# Minibinder replacements against PqqD

The target is pyrroloquinoline quinone biosynthesis protein PqqD from Streptomyces.

Target sequence: MNGAPARCWRLRRGVRLGHDPVRRTPVLLHPEGVLLLNETAAAILRVCQDTAGAAEIEDVLAERYDTVDTEEVEAFLAALAARHLLEPVTSAQTSAPGGAGPESGRHCGG

Starting binder: MKEEEAEFTVNGKTYRFRLFFYRDPYGNYAVRVRWESDDEIDEDVRDRLYSVILAEMSYFINQ

Structure prediction before any mutation:
Amino acid sequence: MNGAPARCWRLRRGVRLGHDPVRRTPVLLHPEGVLLLNETAAAILRVCQDTAGAAEIEDVLAERYDTVDTEEVEAFLAALAARHLLEPVTSAQTSAPGGAGPESGRHCGG
Amino acid sequence: MKEEEAEFTVNGKTYRFRLFFYRDPYGNYAVRVRWESDDEIDEDVRDRLYSVILAEMSYFINQ
């Protein structure tokens, strides 16, 4: 069975997690504004600070919740990518076209 | 959606913008910024913007 292309994510440049010190709430700071995160969104994006795959994110959520809707998690990630808040990780060490990259599987190094 | 106007001054230059407060489809509170200038935004201007937004966000949530 061939490996599906791994999808790893990290926060885009200029996008970072911050904290509202008055309300003690995590926030996402980005060039077009601010997103005040609910608990689930914060847990997801915390993993993405250091490059994360969907499987890693789902495993973290499974430790906290009885059920994890993987389709909803992936839809959330895609929505943030469409808004230029997340980006796929591209290996600078592997630029050869047409070959299998070292970035296979659902798990990212991190 | 709630709309507010804001401005601040950094290094002698005044930046004016509109803030749009809303809830996203996933239940997060959000602010989108529309600048009245097409100037590029430096890091120090962006940091000031975030401080303003966080103060306004707290007010918006309490409404």
């Amino acid at each position: 069975m061939n490996g599906a292309p791994a999808r790893c994510w990290r926060l885009r440049r200029g996008v970072r997690l911050g904290h509202d010190p008055v309300r003690r709430t995590p926030v996402l700071l980005h060039p077009e504004g601010v997103l005040l995160l609910n608990e689930t969104a914060a847990a997801i994006l915390r993993v993405c600070q250091d490059t994360a795959g969907a499987a890693e994110i789902e495993d973290v959520l499974a430790e906290r919740y009885d059920t994890v809707d993987t389709e909803e998690v992936e839809a959330f990630l895609a929505a943030l990518a469409a808004r230029h808040l997340l980006e796929p990780v591209t290996s600078a060490q592997t630029s050869a076209p047409g070959g299998a990259g070292p970035e296979s599987g659902r798990h990212c190094g991190g | 959606m709630k709309e507010e106007e804001a401005e601040f001054t950094v290094n002698g230059k005044t930046y004016r913008f509109r803030l749009f407060f809303y809830r996203d489809p996933y239940g997060n509170y959000a602010v989108r910024v529309r600048w009245e200038s097409d100037d590029e935004i430096d890091e120090d201007v962006r940091d000031r913007l975030y401080s303003v937004i966080l103060a306004e966000m707290s007010y918006f949530i309490n409404q």

All structures and binding outcomes here are computed; none has been measured.

## Tyr26Asp and Asn28Asp

Predicted affinity falls steeply with Tyr26Asp and Asn28Asp, and the mutant cannot be placed reliably. In the starting binder, loop residue Tyr26 rests on target Phe76 and Ala79, while strand residue Asn28 hydrogen-bonds to target Asn38. A carboxylate probably suits that nonpolar patch badly, and aspartate lacks asparagine's side-chain donor.

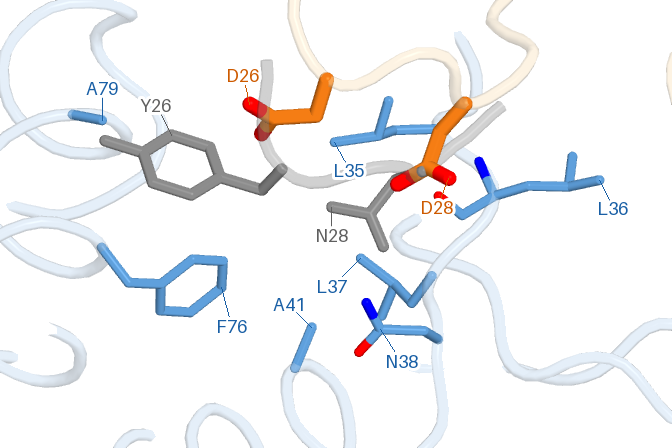
Tyr26Asp and Asn28Asp near target Asn38, Phe76 and Ala79, with old side chains gray, new ones orange and target residues blue. Dashes in these pictures mark polar contacts in a single prediction; the description keeps to bonds found in a majority of the models.

## Tyr50Phe and Met57Ala

With Tyr50Phe and Met57Ala in the binder's helix, the mutant is a poorer predicted binder, with no dependable placement. Tyr50 lies against target Leu29, His30 and Val34 and hydrogen-bonds to the His30 backbone; Met57 covers target Leu36. Removing the hydroxyl, shortening the methionine, or both could be responsible.

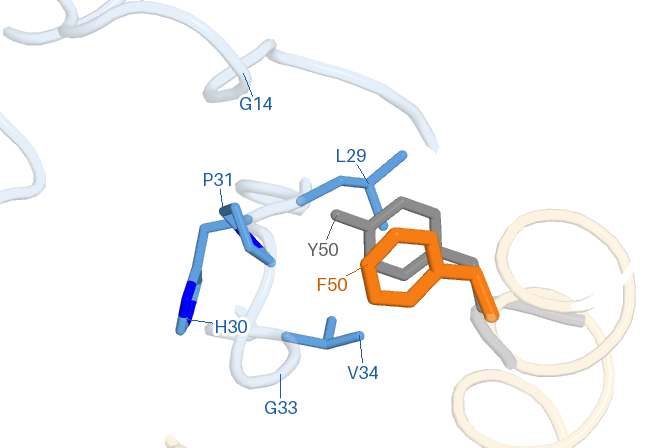
Tyr50Phe beside target Leu29, His30 and Val34.

## Tyr26Pro and Ile61Leu

Tyr26Pro with Ile61Leu is predicted to be severely damaging, and leaves the binding mode uncertain. Proline removes the ring that meets target Phe76 and constrains the binder's loop. At the helix end, Ile61 touches target Arg23 and Leu36; leucine is chemically similar, so proline seems the likelier cause.

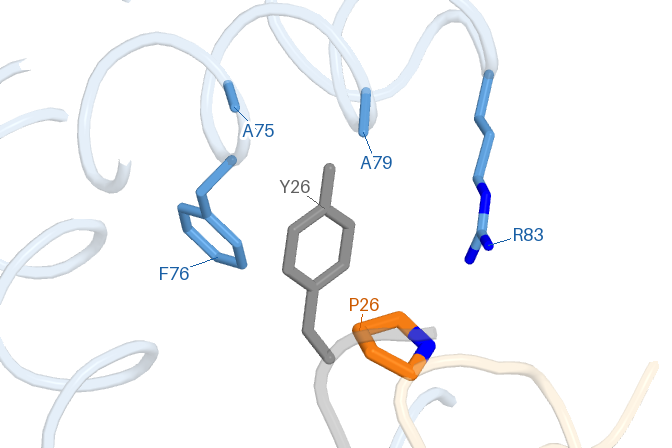
Tyr26Pro beside target Ala75, Phe76 and Ala79.

## Val31Trp and Ile61Asp

The modelled interface deteriorates sharply with Val31Trp and Ile61Asp, and no trustworthy complex emerges. Binder Val31 pairs backbone to backbone with target Val34, where a large indole may be hard to accommodate. Aspartate also puts charge where Ile61 offers a nonpolar surface to target Leu36.

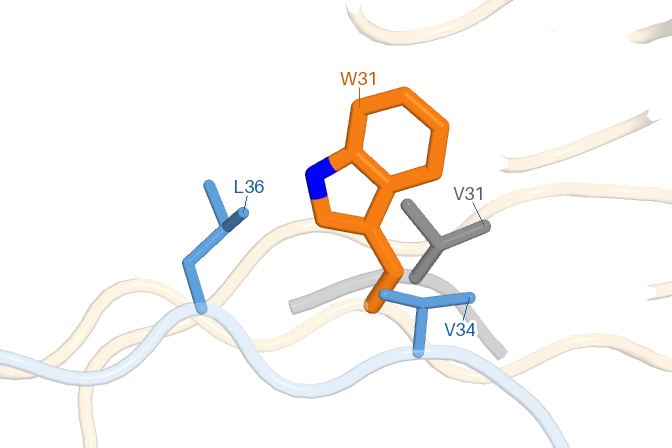
Val31Trp near target Val34 and Leu36.

## Val31Leu and Tyr50Ala

Val31Leu and Tyr50Ala make a much poorer predicted binder, whose position on the target is unresolved. Leucine can still offer a backbone to target Val34, but alanine supplies neither Tyr50's broad packing nor its bond to the target's His30 backbone. That loss is a plausible cause, though leucine may contribute.

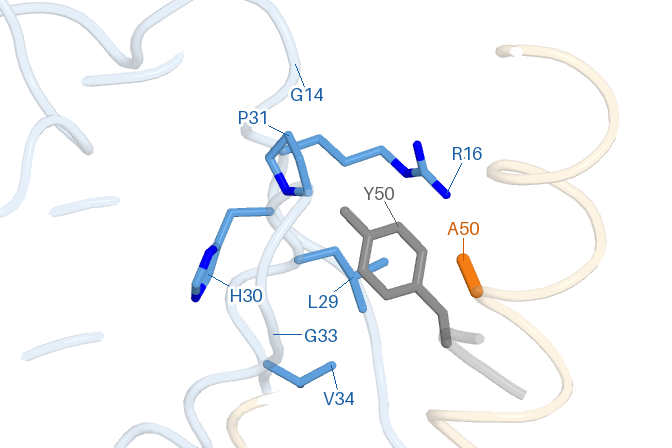
Tyr50Ala beside target Leu29, His30 and Val34.

## Ala30Phe and Met57Val

Predicted affinity falls with Ala30Phe and Met57Val, without a reliable structure to explain why. Binder Ala30 only grazes target Val34 and Leu35, and a ring could crowd the paired strands. Valine remains hydrophobic but may lack Met57's reach toward target Leu36.

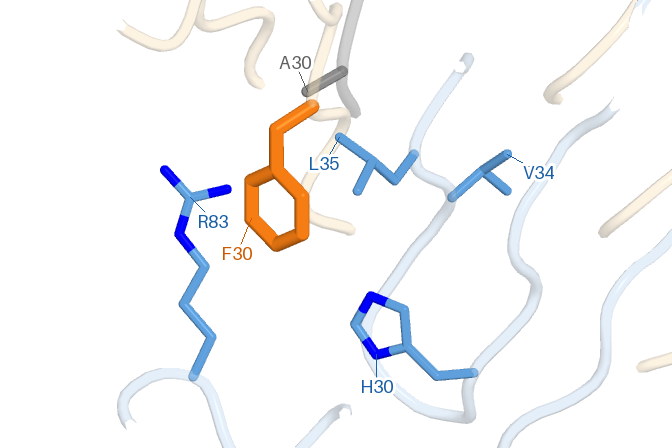
Ala30Phe near target Val34, Leu35 and Arg83.

## Tyr26Phe and Val33Ala

The modelled interface improves with Tyr26Phe and Val33Ala, and this mutant displaces the starting design as the running best. Binder Phe26 keeps its backbone bond to target Asn38 and its packing against Phe76 and Ala79, and now meets Ala75 too. A ring without a hydroxyl may suit this nonpolar helix face better. Binder Ala33 gives up valine's packing against target Glu32 but keeps the backbone pairing. Neither replacement can be credited alone.

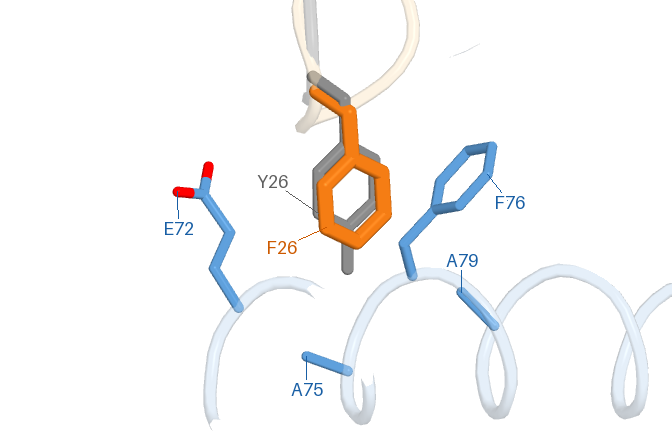
Tyr26Phe beside target Ala75, Phe76 and Ala79.

## Phe26Leu and Leu54Glu

Phe26Leu with Leu54Glu is predicted to be highly damaging, and gives no credible placement. Leucine keeps position 26 hydrophobic but lacks the flat face presented to the target helix. Leu54, in the binder's helix, lies against target Asp20, so glutamate there could introduce charge repulsion.

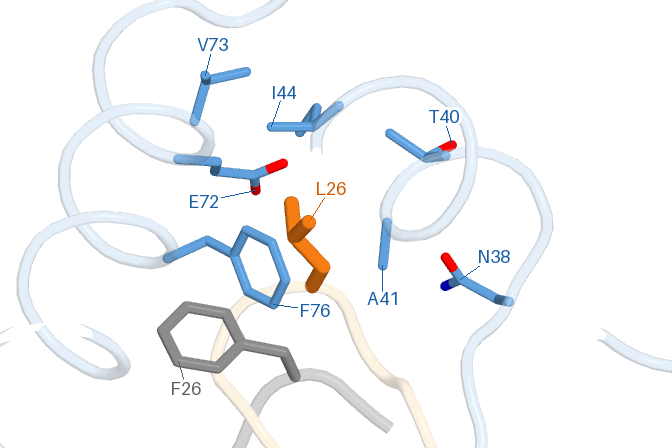
Phe26Leu near target Asn38, Ala41 and Phe76.

## Arg32Pro and Tyr50Met

Predicted affinity drops heavily with Arg32Pro and Tyr50Met, and the binder shifts on the target. Its Arg32 salt bridge to target Glu32 disappears, proline merely brushes target Val34, and Met50 holds no lasting contact. Binder Asn28 also loses a hydrogen bond to target Asn38, and binder Tyr29 and Ile61 lose packing against target Leu36 and Arg23, respectively. Proline may distort the pairing strand while methionine fails to anchor the helix.

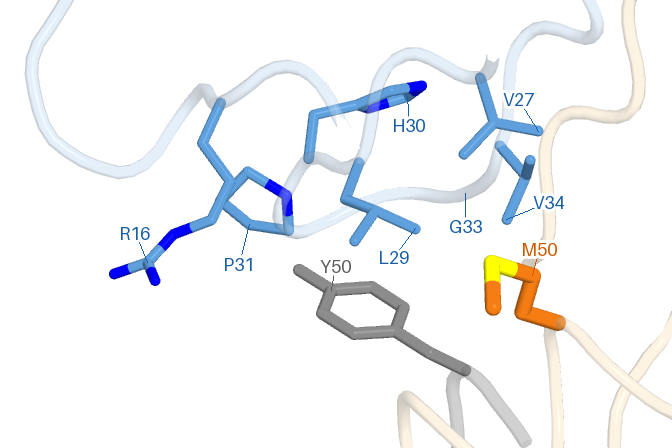
Tyr50Met near target Leu29, His30 and Val34.

## Val31Ala and Asp39Asn

Val31Ala and Asp39Asn yield a better predicted binder, which becomes the running best. Binder Ala31 keeps the backbone pairing with target Val34, suggesting that valine's branches are dispensable. Loop position 39 has no stable target contact before or after, and binder Phe26 loses its backbone bond to target Asn38. The contacts do not explain the gain.

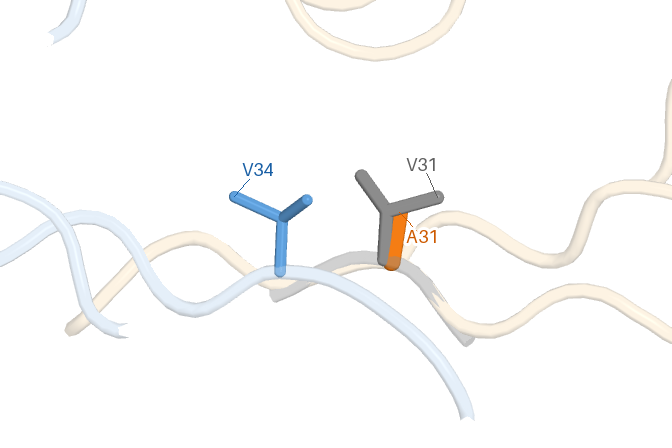
Val31Ala beside target Val34.

## Tyr29Leu and Tyr50Thr

The modelled interface deteriorates greatly with Tyr29Leu and Tyr50Thr, leaving no convincing arrangement. Binder Tyr29 both pairs its backbone with target Leu36 and packs against it, and leucine may reproduce that packing poorly. Threonine retains a hydroxyl at position 50, but is probably too short to reach the target's His30 backbone.

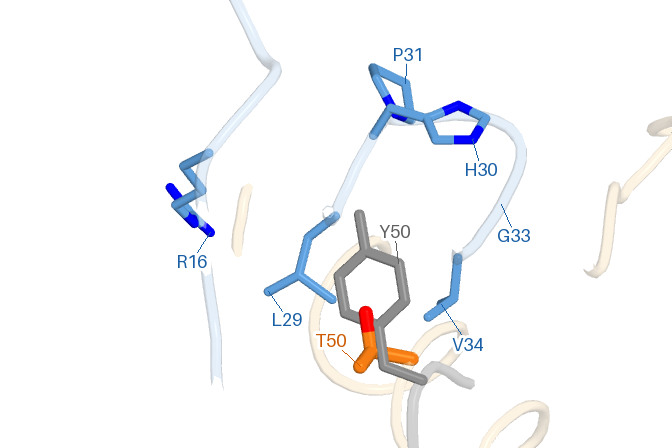
Tyr50Thr near target Leu29, His30 and Val34.

## Ala31His and Ser58Tyr

Ala31His with Ser58Tyr is predicted to be tolerated, with little net change, so the running best stands. Binder His31 packs against target Gly33 and Val34 and bonds to the Val34 backbone, so this position can accept a ring. In the binder's helix, Tyr58 trades serine's hydrogen bond to target Arg23 for bonds to Asp20 and Thr25, and packs against Arg23 and Leu36. Losses may offset these gains: binder Ala33 no longer pairs with target Glu32, and binder Leu54 and Met57 lose contacts with target Arg23.

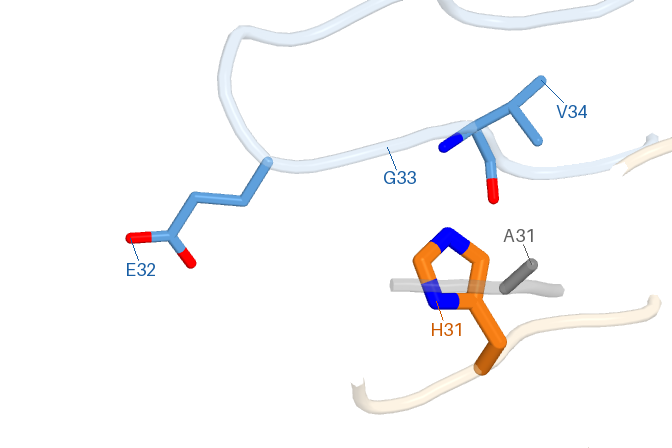
Ala31His beside target Glu32, Gly33 and Val34.

## Phe26Thr and Ile61Thr

With Phe26Thr and Ile61Thr, the mutant is a far poorer predicted binder. Binder Thr26 makes no sustained contact where phenylalanine covered target Ala75, Phe76 and Ala79. Binder Thr61 hydrogen-bonds to target Arg23 instead of packing against it, while binder Ser58 loses its own bond to that arginine. This polar exchange apparently cannot compensate for the vacated patch.

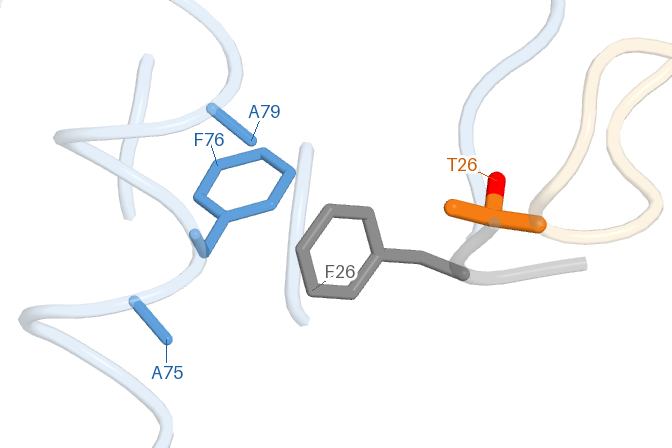
Phe26Thr near target Ala75, Phe76 and Ala79.

## Tyr29Phe and Met57Gln

Predicted affinity falls a long way with Tyr29Phe and Met57Gln, and the complex is poorly defined. Both original binder residues pack against target Leu36, and Met57 also meets target Arg23. Phenylalanine preserves the ring, whereas glutamine brings a polar amide to a hydrophobic contact. Glutamine is thus the stronger suspect, although a role for Tyr29's hydroxyl cannot be excluded.

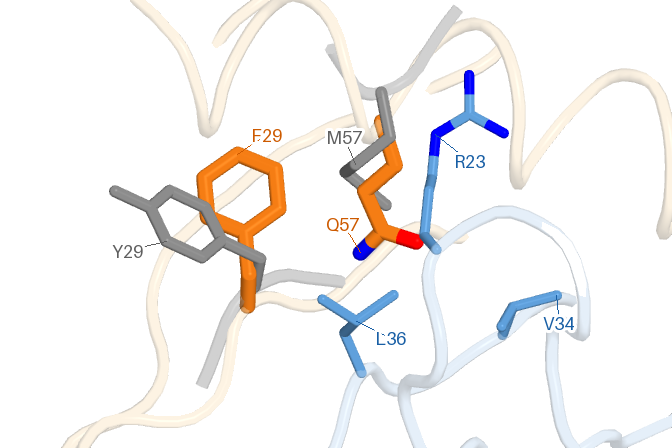
Tyr29Phe and Met57Gln near target Arg23, Val34 and Leu36.

## Phe26Ala and Tyr50Phe

Phe26Ala and Tyr50Phe together are predicted to be very damaging. Binder Ala26 loses hold of the target's Ala75, Phe76 and Ala79 patch. Binder Phe50 still packs against target Leu29 and Val34 but cannot bond to the His30 backbone. Binder Leu54 and Met57 also lose contacts with target Arg23, so the cost may be spread across the interface.

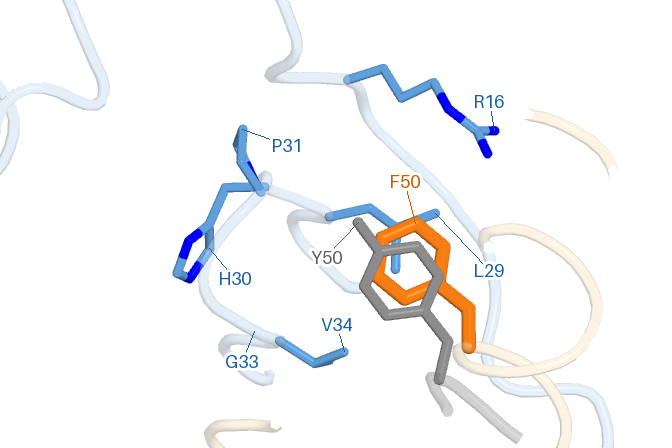
Tyr50Phe beside target Leu29, His30 and Val34.

## Tyr50Glu and Leu54Gln

The modelled interface deteriorates badly with Tyr50Glu and Leu54Gln. Binder Glu50 still touches target Leu29 but loses Val34 and the His30 backbone bond. Binder Gln54 only skims target Asp20 and Arg23, where leucine made packing and backbone contacts. Binder Asp47 also loses its salt bridge to target Arg16, which now lies near the like charge of binder Arg46. These more polar side chains appear to seat the helix poorly.

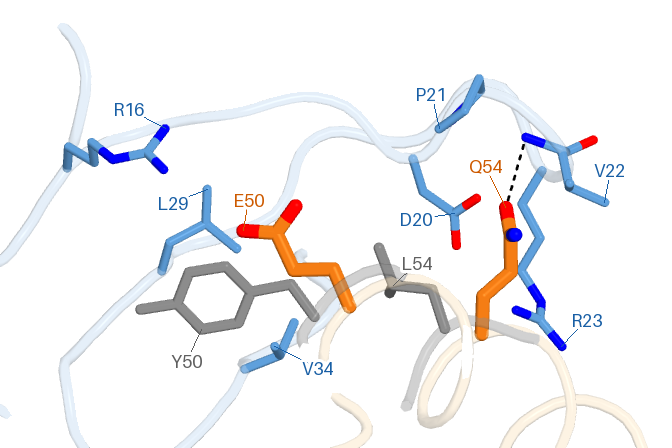
Tyr50Glu and Leu54Gln near target Arg16, Asp20, Arg23 and Leu29.

## Ala30Gly and Arg32His

Ala30Gly with Arg32His is predicted to be advantageous, giving a new running best. Before and after, position 30 only lightly meets target Val34 and Leu35, and position 32 target Glu32 and Gly33. The gains lie elsewhere: binder Tyr22 packs against target Leu35, binder Arg46 against target Pro31, and binder Phe26 regains its backbone bond to target Asn38. Binder Ile61 loses its packing against target Arg23. Smaller side chains may let the strand settle differently, though their separate effects are unknown.

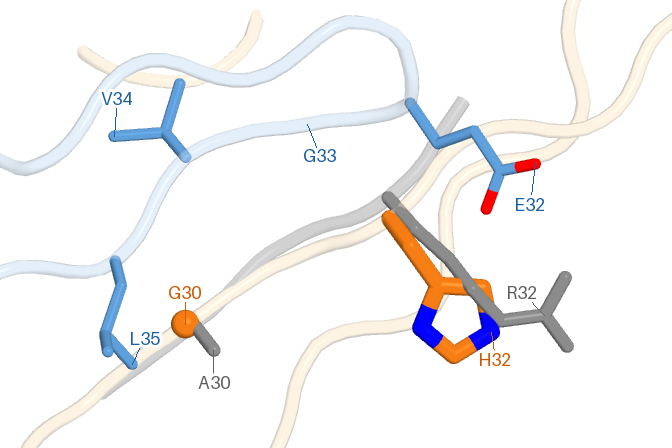
Ala30Gly and Arg32His beside target Glu32, Gly33, Val34 and Leu35.

## Met1Ser and Tyr50His

Predicted affinity is essentially unchanged by Met1Ser and Tyr50His, and neither is carried forward. The binder's first residue has no persistent target contact in either form. Binder His50 keeps the packing against target Leu29 and Val34 and the His30 backbone bond, adding packing and a bond to Gly33, while binder Arg46 loses its bond to the target's Pro31 backbone. Like tyrosine, histidine combines a ring with a hydrogen-bond donor, which probably explains the tolerance.

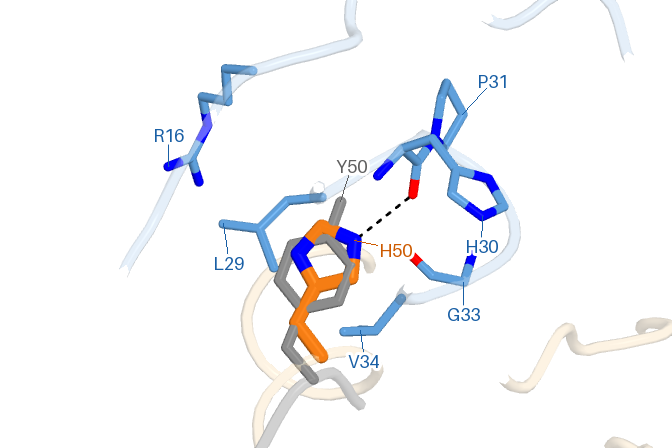
Tyr50His beside target Leu29, His30, Gly33 and Val34.

## The resulting design

The overall best carries Tyr26Phe, Ala30Gly, Val31Ala, Arg32His, Val33Ala and Asp39Asn. It is a far better predicted binder than the starting design, and its interface is modelled with confidence.

Final binder: MKEEEAEFTVNGKTYRFRLFFYRDPFGNYGAHARWESDNEIDEDVRDRLYSVILAEMSYFINQ

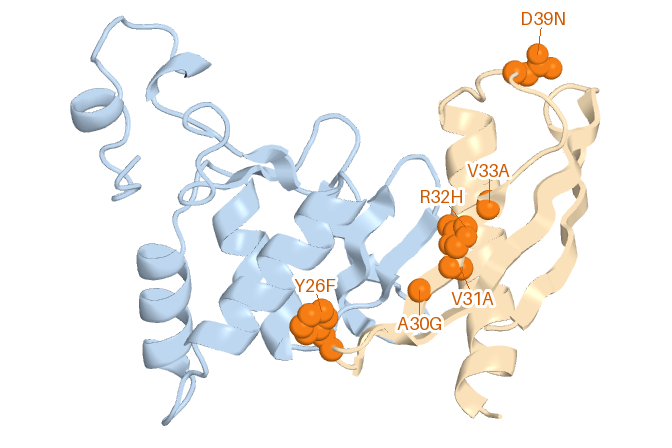
The whole final complex, with the target pale blue, the binder pale orange and side chains that differ from the start as orange spheres.

## What the predictions favor

Because replacements come in pairs, these preferences are inferences. The predictions favor a binder strand whose positions 29, 31 and 33 pair through their backbones with target Leu36, Val34 and Glu32. Small side chains suffice at 30, 31 and 33, although histidine is tolerated at 31. Binder Asn28 ties this strand to target Asn38, and binder Tyr22 meets target Leu35 and Arg83.

An aromatic ring is favored on either side. Binder position 26 takes phenylalanine or tyrosine against the target's Phe76 patch; every nonaromatic choice tried belongs to a much poorer predicted binder. Position 50 takes tyrosine or histidine, covering target Leu29 and Val34 while bonding to the His30 backbone.

Along the binder's helix, the models favor hydrophobic Ile53, Leu54 and Met57 against target Val34, Asp20 and Leu36, respectively. Polar contacts flank them, from binder Glu43 to target Arg16, binder Arg46 to the target's Pro31 backbone, and binder Ser58 to target Arg23.

The predictions argue against losing either ring or the donor at 50, shortening Met57, placing polar side chains at 54 or 57, or putting proline or very bulky residues into the pairing strand.